Interviewer: The target is an ATPase from Marivirga lumbricoides, possibly just one domain of it, and the binder is a nanobody.

Target sequence: MVAIEQINYIKSPSSKIYKTLTTQEGLSNIWTPKLKVKPEIGFVNEFDFDEGYLTKMKVQELRGNKWVLWECIDSDPEWVETKVSFELSENENVTTIVLKHFDWKEMTGFYRWCNYNWAMFLWRLKKYCEK

Starting nanobody: QVQLQESGGGLVQPGGSLRLSCAASGFTNSIGEMRWYRQAPGEEREFVAFIKLYDGTINYADSVKGRFTISRDNGKNTLYLQMNSLKPEDTAVYFCVARYLFDLNSWGQGTQVTVSS

Structure prediction before any mutation:
């Protein structure tokens, strides 16, 4: 099992970052505008990327302003049963975010492409939250 | 998002050939797949071919297998569709599509291909 790990430093309160990562308004501005999202443990978030590409992420854990954990239950076969976590730690005017996408079976070409794109996801999150 | 510009369409007789090009500009690093689609008047959009950029996998619609070849230029952000043995039923507007895992697709404006005697 392998993991993608990313770190970023965002000049924004952890509450704004957490809200962005857990709500329809937030995620629709940084990932896809076609989604169903609720900040409820057990809810299955749905992200539509057009042309039948639908990603379903079950909300497994939430700790307000600190932690979000999703499990992928439907998407590309390499994503199924993997998990995505966001850990937030605020110090003064900066929040450190650590993203992990873990439980991958192997480091494929798709894994490497996703590694790049998770960094771009965090960049979009940073730009959105710092506005 | 990338900007896509198709070219190479035109009028050709049955049995003829055309080569379509799709030039991608802007930030291309997040593109996972490039695709060709086509749409005839009054018809639904039809998948033609794709190439996955991250592993090179290629696939074709059954209706074009053996006649069409998708490829790309390694040094340029350009996608090609070589169309041989063209038939009247291949008449359509052909669209180049950049597909992302992490964003909505980007579409070109399309190029007209007309196959008639």
């Amino acid at each position: 099992m392998v993991a993608i790990e990313q770190i970023n430093y965002i000049k924004s309160p952890s509450s704004k970052i957490y809200k962005t990562l857990t709500t329809q308004e937030g995620l629709s501005n940084i990932w896809t505008p076609k989604l169903k999202v609720k900040p409820e443990i057990g809810f299955v978030n749905e992200f539509d990327f057009d042309e039948g590409y639908l990603t379903k992420m079950k909300v497994q854990e939430l700790r307000g302003n600190k932690w979000v954990l999703w499990e992928c239950i439907d998407s590309d076969p390499e994503w199924v049963e993997t998990k995505v976590s966001f850990e937030l730690s605020e110090n003064e005017n900066v929040t450190t975010i650590v993203l992990k996408h873990f439980d991958w079976k192997e480091m494929t070409g798709f894994y490497r492409w996703c590694n790049y794109n998770w960094a771009m996801f965090l960049w979009r999150l940073k730009k959105y939250c710092e506005k | 998002q990338v900007q896509l510009q198709e070219s190479g369409g035109g009028l050709v007789q049955p049995g003829g050939s055309l080569r379509l090009s799709c030039a991608a500009s802007g930030f291309t690093n997040s593109i996972g797949e490039m695709r060709w689609y086509r749409q005839a008047p009054g018809e639904e959009r039809e998948f033609v071919a794709f190439i996955k950029l991250y592993d090179g996998t290629i696939n074709y619609a059954d209706s074009v297998k053996g006649r069409f070849t998708i490829s790309r230029d390694n040094g340029k952000n350009t996608l090609y569709l070589q169309m041989n043995s063209l038939k009247p039923e291949d008449t359509a507007v052909y669209f180049c599509v950049a597909r992302y895992l992490f964003d909505l697709n980007s579409w070109g404006q399309g190029t007209q291909v007309t196959v008639s005697s």

What is the site like?

Designer: It is largely helical and rich in aromatics, including target residues F110, W113 and Y116, beside a stretch of strand and loop carrying F49, E51 and Y53. Numbering runs sequentially along each chain, with no antibody scheme. The structures, and every verdict on whether binding improves, weakens or holds, are computed rather than measured.

Interviewer: Each mutant is compared with the template, the best design so far. What does G32E do in the nanobody's CDR1?

Designer: It is predicted to be harmful. G32 only grazes target W113, and with glutamate there the complex has no reliable model. Glycine may supply room or backbone freedom that a charged side chain takes away.

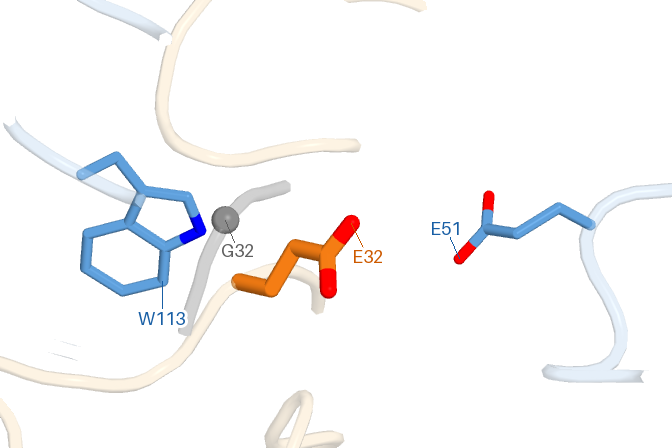
G32E near target E51 and W113, with the old side chain gray, the new one orange and target residues blue. Here and below, any dashes link polar atoms that lie close in one sampled model; the text counts only contacts that most of the models share.

Interviewer: What about Y54L, in CDR2?

Designer: The calculation disfavors it. The tyrosine rests against target F110 and W113, while the leucine mutant cannot be placed with confidence. Leucine is hydrophobic too, but perhaps a poor substitute for a flat ring against these aromatics.

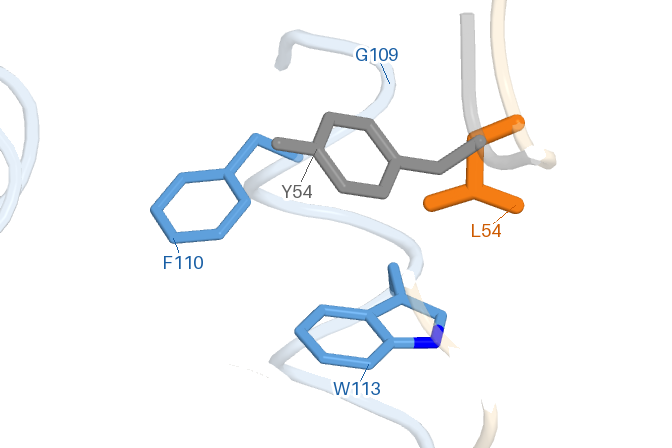
Y54L laid onto the template's pose, with target G109, F110 and W113.

Interviewer: How does S30T fare in CDR1?

Designer: It is predicted to be helpful and becomes the template. Serine hydrogen-bonds to target N117, whereas threonine packs against Y116, N117 and M120. Its extra methyl group probably fits this helical surface better, enough to offset losing binder R45's salt bridge to target E51 and binder L101's contact with F110.

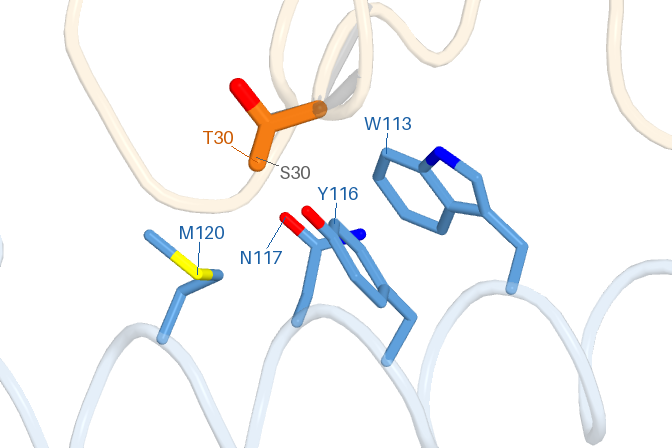
S30T with target W113, Y116, N117 and M120.

Interviewer: And I31L, next door?

Designer: That change is disfavored. I31 makes a backbone hydrogen bond to target W113, and the mutant yields no trustworthy pose. A backbone contact doesn't explain a side-chain preference, though isoleucine's branching may help shape the loop.

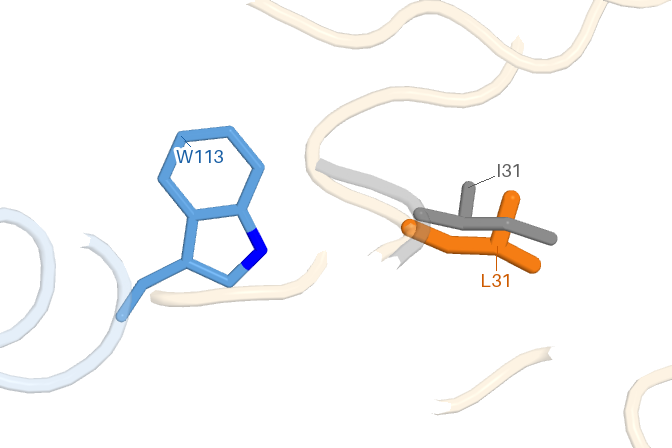
I31L beside target W113.

Interviewer: Moving to CDR3, what happens with D103W?

Designer: It is favored by the calculation and carried forward. Aspartate only brushes target W31 and F49, while tryptophan lies against F49, Y53, T55, W79 and F110. A large ring plausibly suits this aromatic patch better than a carboxylate, which is costly to bury.

Binder T30 also gains a backbone hydrogen bond to target W113. Binder L101 trades packing on Y53 and W113 for backbone hydrogen bonds to W31 and N117, and framework Y37 stops packing against target E51.

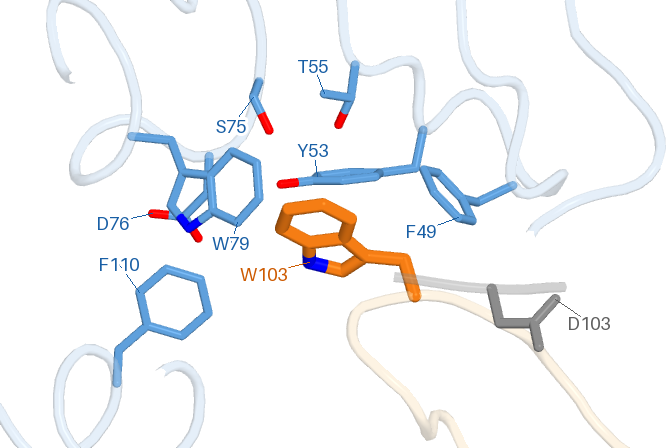
D103W, with the old binder laid onto the new pose, among target F49, Y53, T55, W79 and F110.

Interviewer: What does L101K do in the same loop?

Designer: It is predicted to be very harmful. In the template, L101 sits against target M120, F121 and R124, alongside those backbone bonds. With lysine, no dependable pose emerges. A positive charge is probably unwelcome among hydrophobic side chains and next to an arginine.

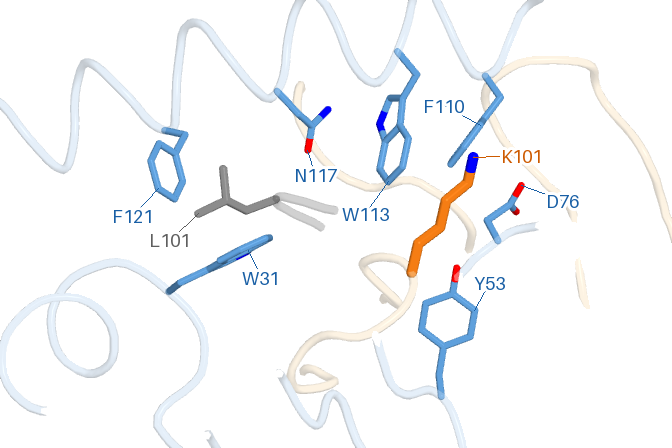
L101K laid onto the template's pose, with target residues including W31, N117 and F121.

Interviewer: Back in CDR1, how about G32S?

Designer: The calculation disfavors it. Serine makes no lasting contact in place of glycine's light touch on target W113. Binder F27 picks up target W123, but hydrogen bonds from binder N29 to Y116 and from T30 to W113 disappear. Even a small side chain here seems to disturb the loop.

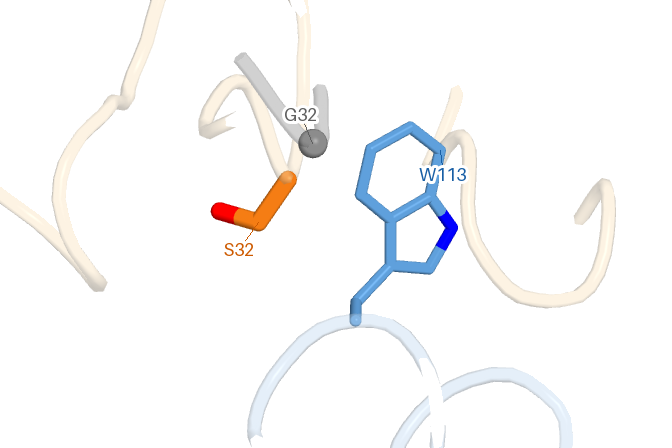
G32S beside target W113.

Interviewer: What comes of N105H, in CDR3?

Designer: This one is predicted to be helpful, and the template takes it on. Asparagine hydrogen-bonds to the backbone of target F49, while histidine packs against D50, E51 and Y53. Its polar ring may suit that mix of acidic and aromatic neighbors.

The pose also shifts, so the gain may not be purely local. Binder R99, L101 and F102 gain contacts with target W113, Y116 and F49 respectively, while F27 lets go of M120, and N29 of Y116.

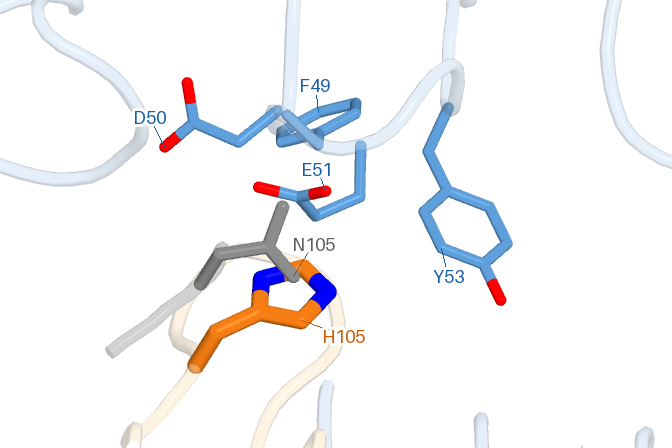
N105H with target F49, D50, E51 and Y53.

Interviewer: And the CDR3 pair Y100Q+F102L?

Designer: Together they are predicted to be harmless, with no clear gain, so the template stays. Position 100 skims target W113 and Y116 either way. Leucine at 102 keeps phenylalanine's contacts with target W79, W113 and N117, including the backbone hydrogen bond, but gives up F49 and F110. Binder H105 also loses D50. The remaining contacts apparently suffice in this pose.

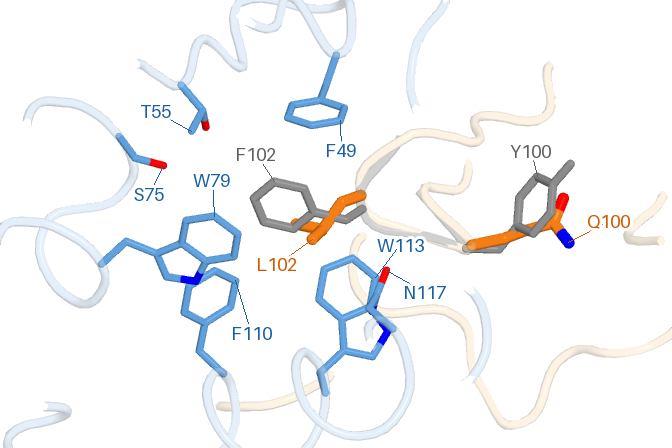
Y100Q+F102L with target residues including F49, W79, F110, W113 and N117.

Interviewer: How does Y100E+L104Q compare?

Designer: The pair is favored and becomes the new template. L104 has no consistent contact, whereas glutamine hydrogen-bonds to target T32 and the backbone of D48, and packs against P33. E100 stays peripheral, just brushing target W113 and N117. The new amide bonds are a plausible explanation, but neither change appears alone, so neither can take the credit.

The pose shifts, restoring binder F27's contact with target M120 and N29's with Y116. Binder Y37 loses its hydrogen bond to E51, and L101 leaves Y116 and M120.

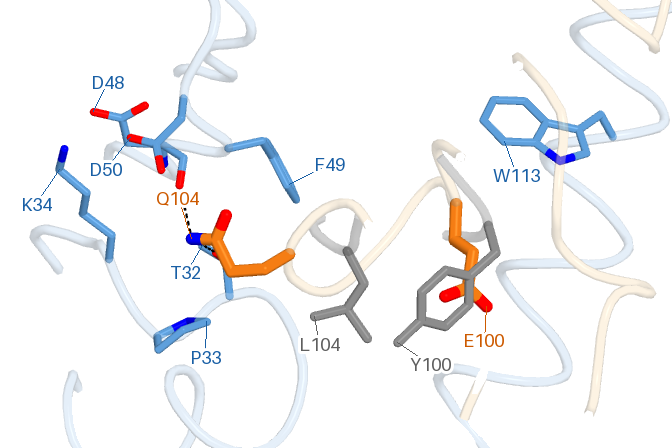
Y100E+L104Q, with the old binder laid onto the new pose, near target T32, P33, D48 and W113.

Interviewer: What does Y54R do in CDR2?

Designer: It is strongly disfavored. Tyrosine now covers target G109, F110 and W113, and the arginine mutant has no convincing placement. Given the leucine result as well, I infer that this patch prefers a ring to either an aliphatic or a charged chain.

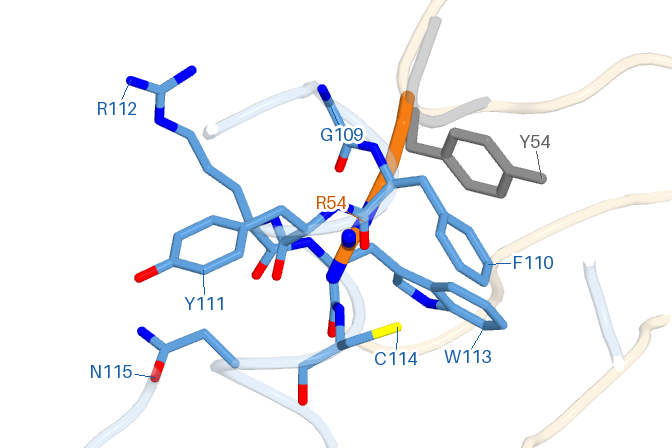
Y54R laid onto the template's pose, with target G109 through N115.

Interviewer: And G32E+Y54F, spanning CDR1 and CDR2?

Designer: That combination is predicted to be very harmful. The glycine and tyrosine both lie by target W113, and no reliable model shows where their replacements go. G32E is already disfavored alone on the starting design, so this can't tell us whether tyrosine's hydroxyl matters.

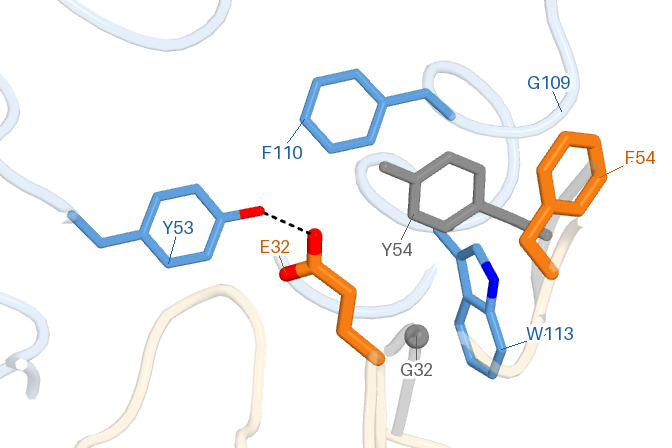
G32E+Y54F with target Y53, G109, F110 and W113.

Interviewer: What about G32Q+R35E, both in CDR1?

Designer: The calculation disfavors it heavily. Where glycine only grazes target W113, glutamine packs against Y116 and hydrogen-bonds to N117, but the nanobody sits in a different pose. Binder R35's contact with target Y53 is gone, and glutamate finds no stable partner. Reversing that charge near an acidic stretch could hurt, as could losing the glycine; the two effects can't be separated.

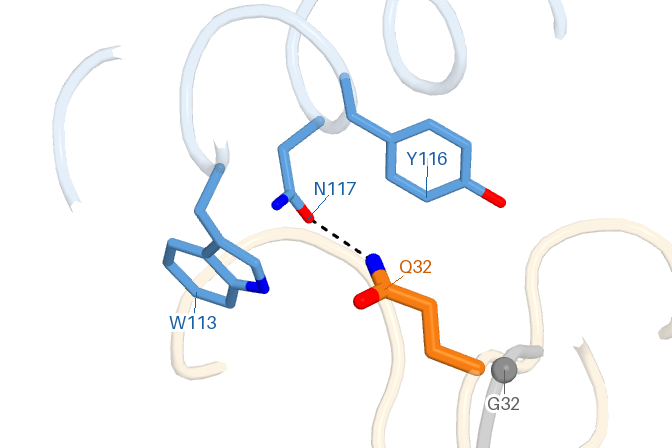
G32Q, with the old binder laid onto the new pose, near target W113, Y116 and N117.

Interviewer: How does F102I fare in CDR3?

Designer: It is predicted to be very harmful. In this template, phenylalanine nestles among target W31, N117, W118 and F121. Isoleucine instead meets F49, W79, W113 and N117, while binder W103 takes over packing against W31 and F121.

Binder R99 loses its salt bridge to target D76, and L101 loses W79, although Y37 regains its bond to E51 and E33 escapes D76's like charge. The earlier tolerance of leucine comes with another template and an accompanying change, so either this pose depends more on the ring or isoleucine's branching fits poorly.

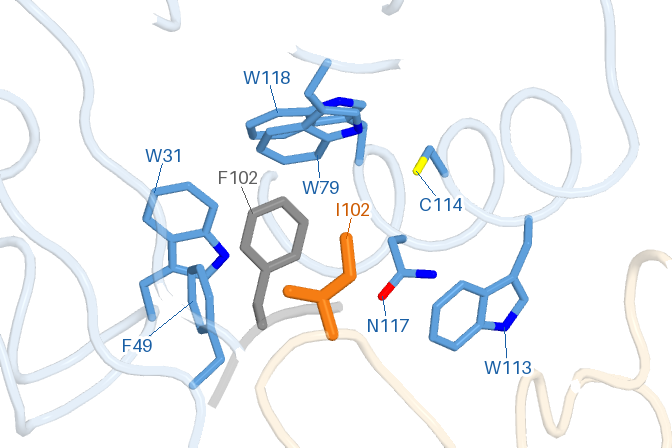
F102I with target residues including W31, F49, W79, N117 and W118.

Interviewer: What happens with F27Y+H105D, in CDR1 and CDR3?

Designer: It is disfavored by a wide margin. Binder F27 leans on target Y116 and M120, and H105 on F49 and Y53, but the mutant can't be positioned reliably. Aspartate may be repelled by target D50 and E51, or the added hydroxyl may spoil hydrophobic packing. Either or both could be responsible.

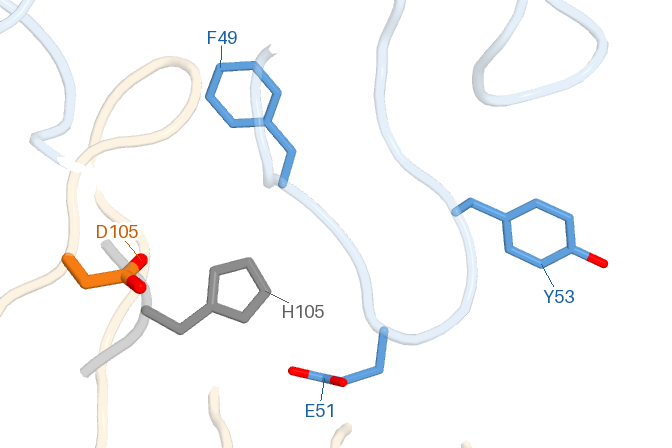
H105D with target F49, E51 and Y53.

Interviewer: Where does that leave the design?

Designer: The best overall carries S30T+Y100E+D103W+L104Q+N105H, and the calculation strongly favors it over the start, with a confidently modelled interface.

Its sequence is: QVQLQESGGGLVQPGGSLRLSCAASGFTNTIGEMRWYRQAPGEEREFVAFIKLYDGTINYADSVKGRFTISRDNGKNTLYLQMNSLKPEDTAVYFCVARELFWQHSWGQGTQVTVSS

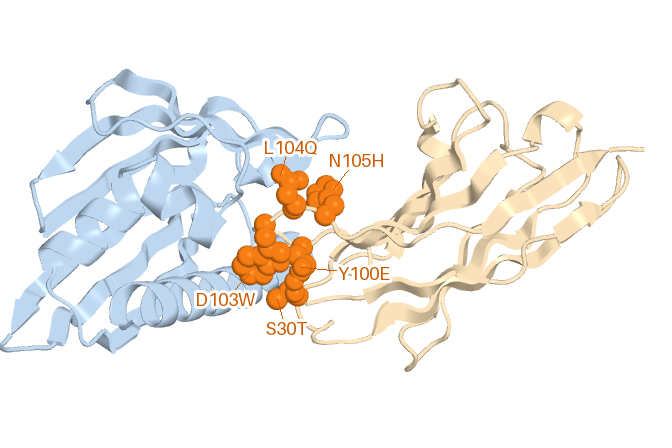
The whole final complex, with the target pale blue, the binder pale orange and side chains that differ from the start as orange spheres.

Interviewer: What does this target want from a binder?

Designer: The predictions favor hydrophobic and aromatic cover for the target surface from F110 to F121. On the binder, that means F27 and T30 against Y116 and M120, tyrosine at 54 against F110 and W113, leucine at 101 by W79 and W113, and phenylalanine at 102 by W31, W118 and F121. Backbone hydrogen bonds to target N117 accompany that packing.

Tryptophan is favored over aspartate at binder position 103, though its final contact is a backbone hydrogen bond with target W31. Polar groups serve the rest of the site: binder R99 pairs with D76, H105 lies on F49 and Y53, and Q104, favored together with E100, bonds to T32 and D48.

The predictions argue for keeping the binder's I31 and G32, and against leucine or arginine at 54, lysine at 101 and isoleucine at 102. Acidic residues at 35 and 105 also look risky, though that evidence comes only from paired changes.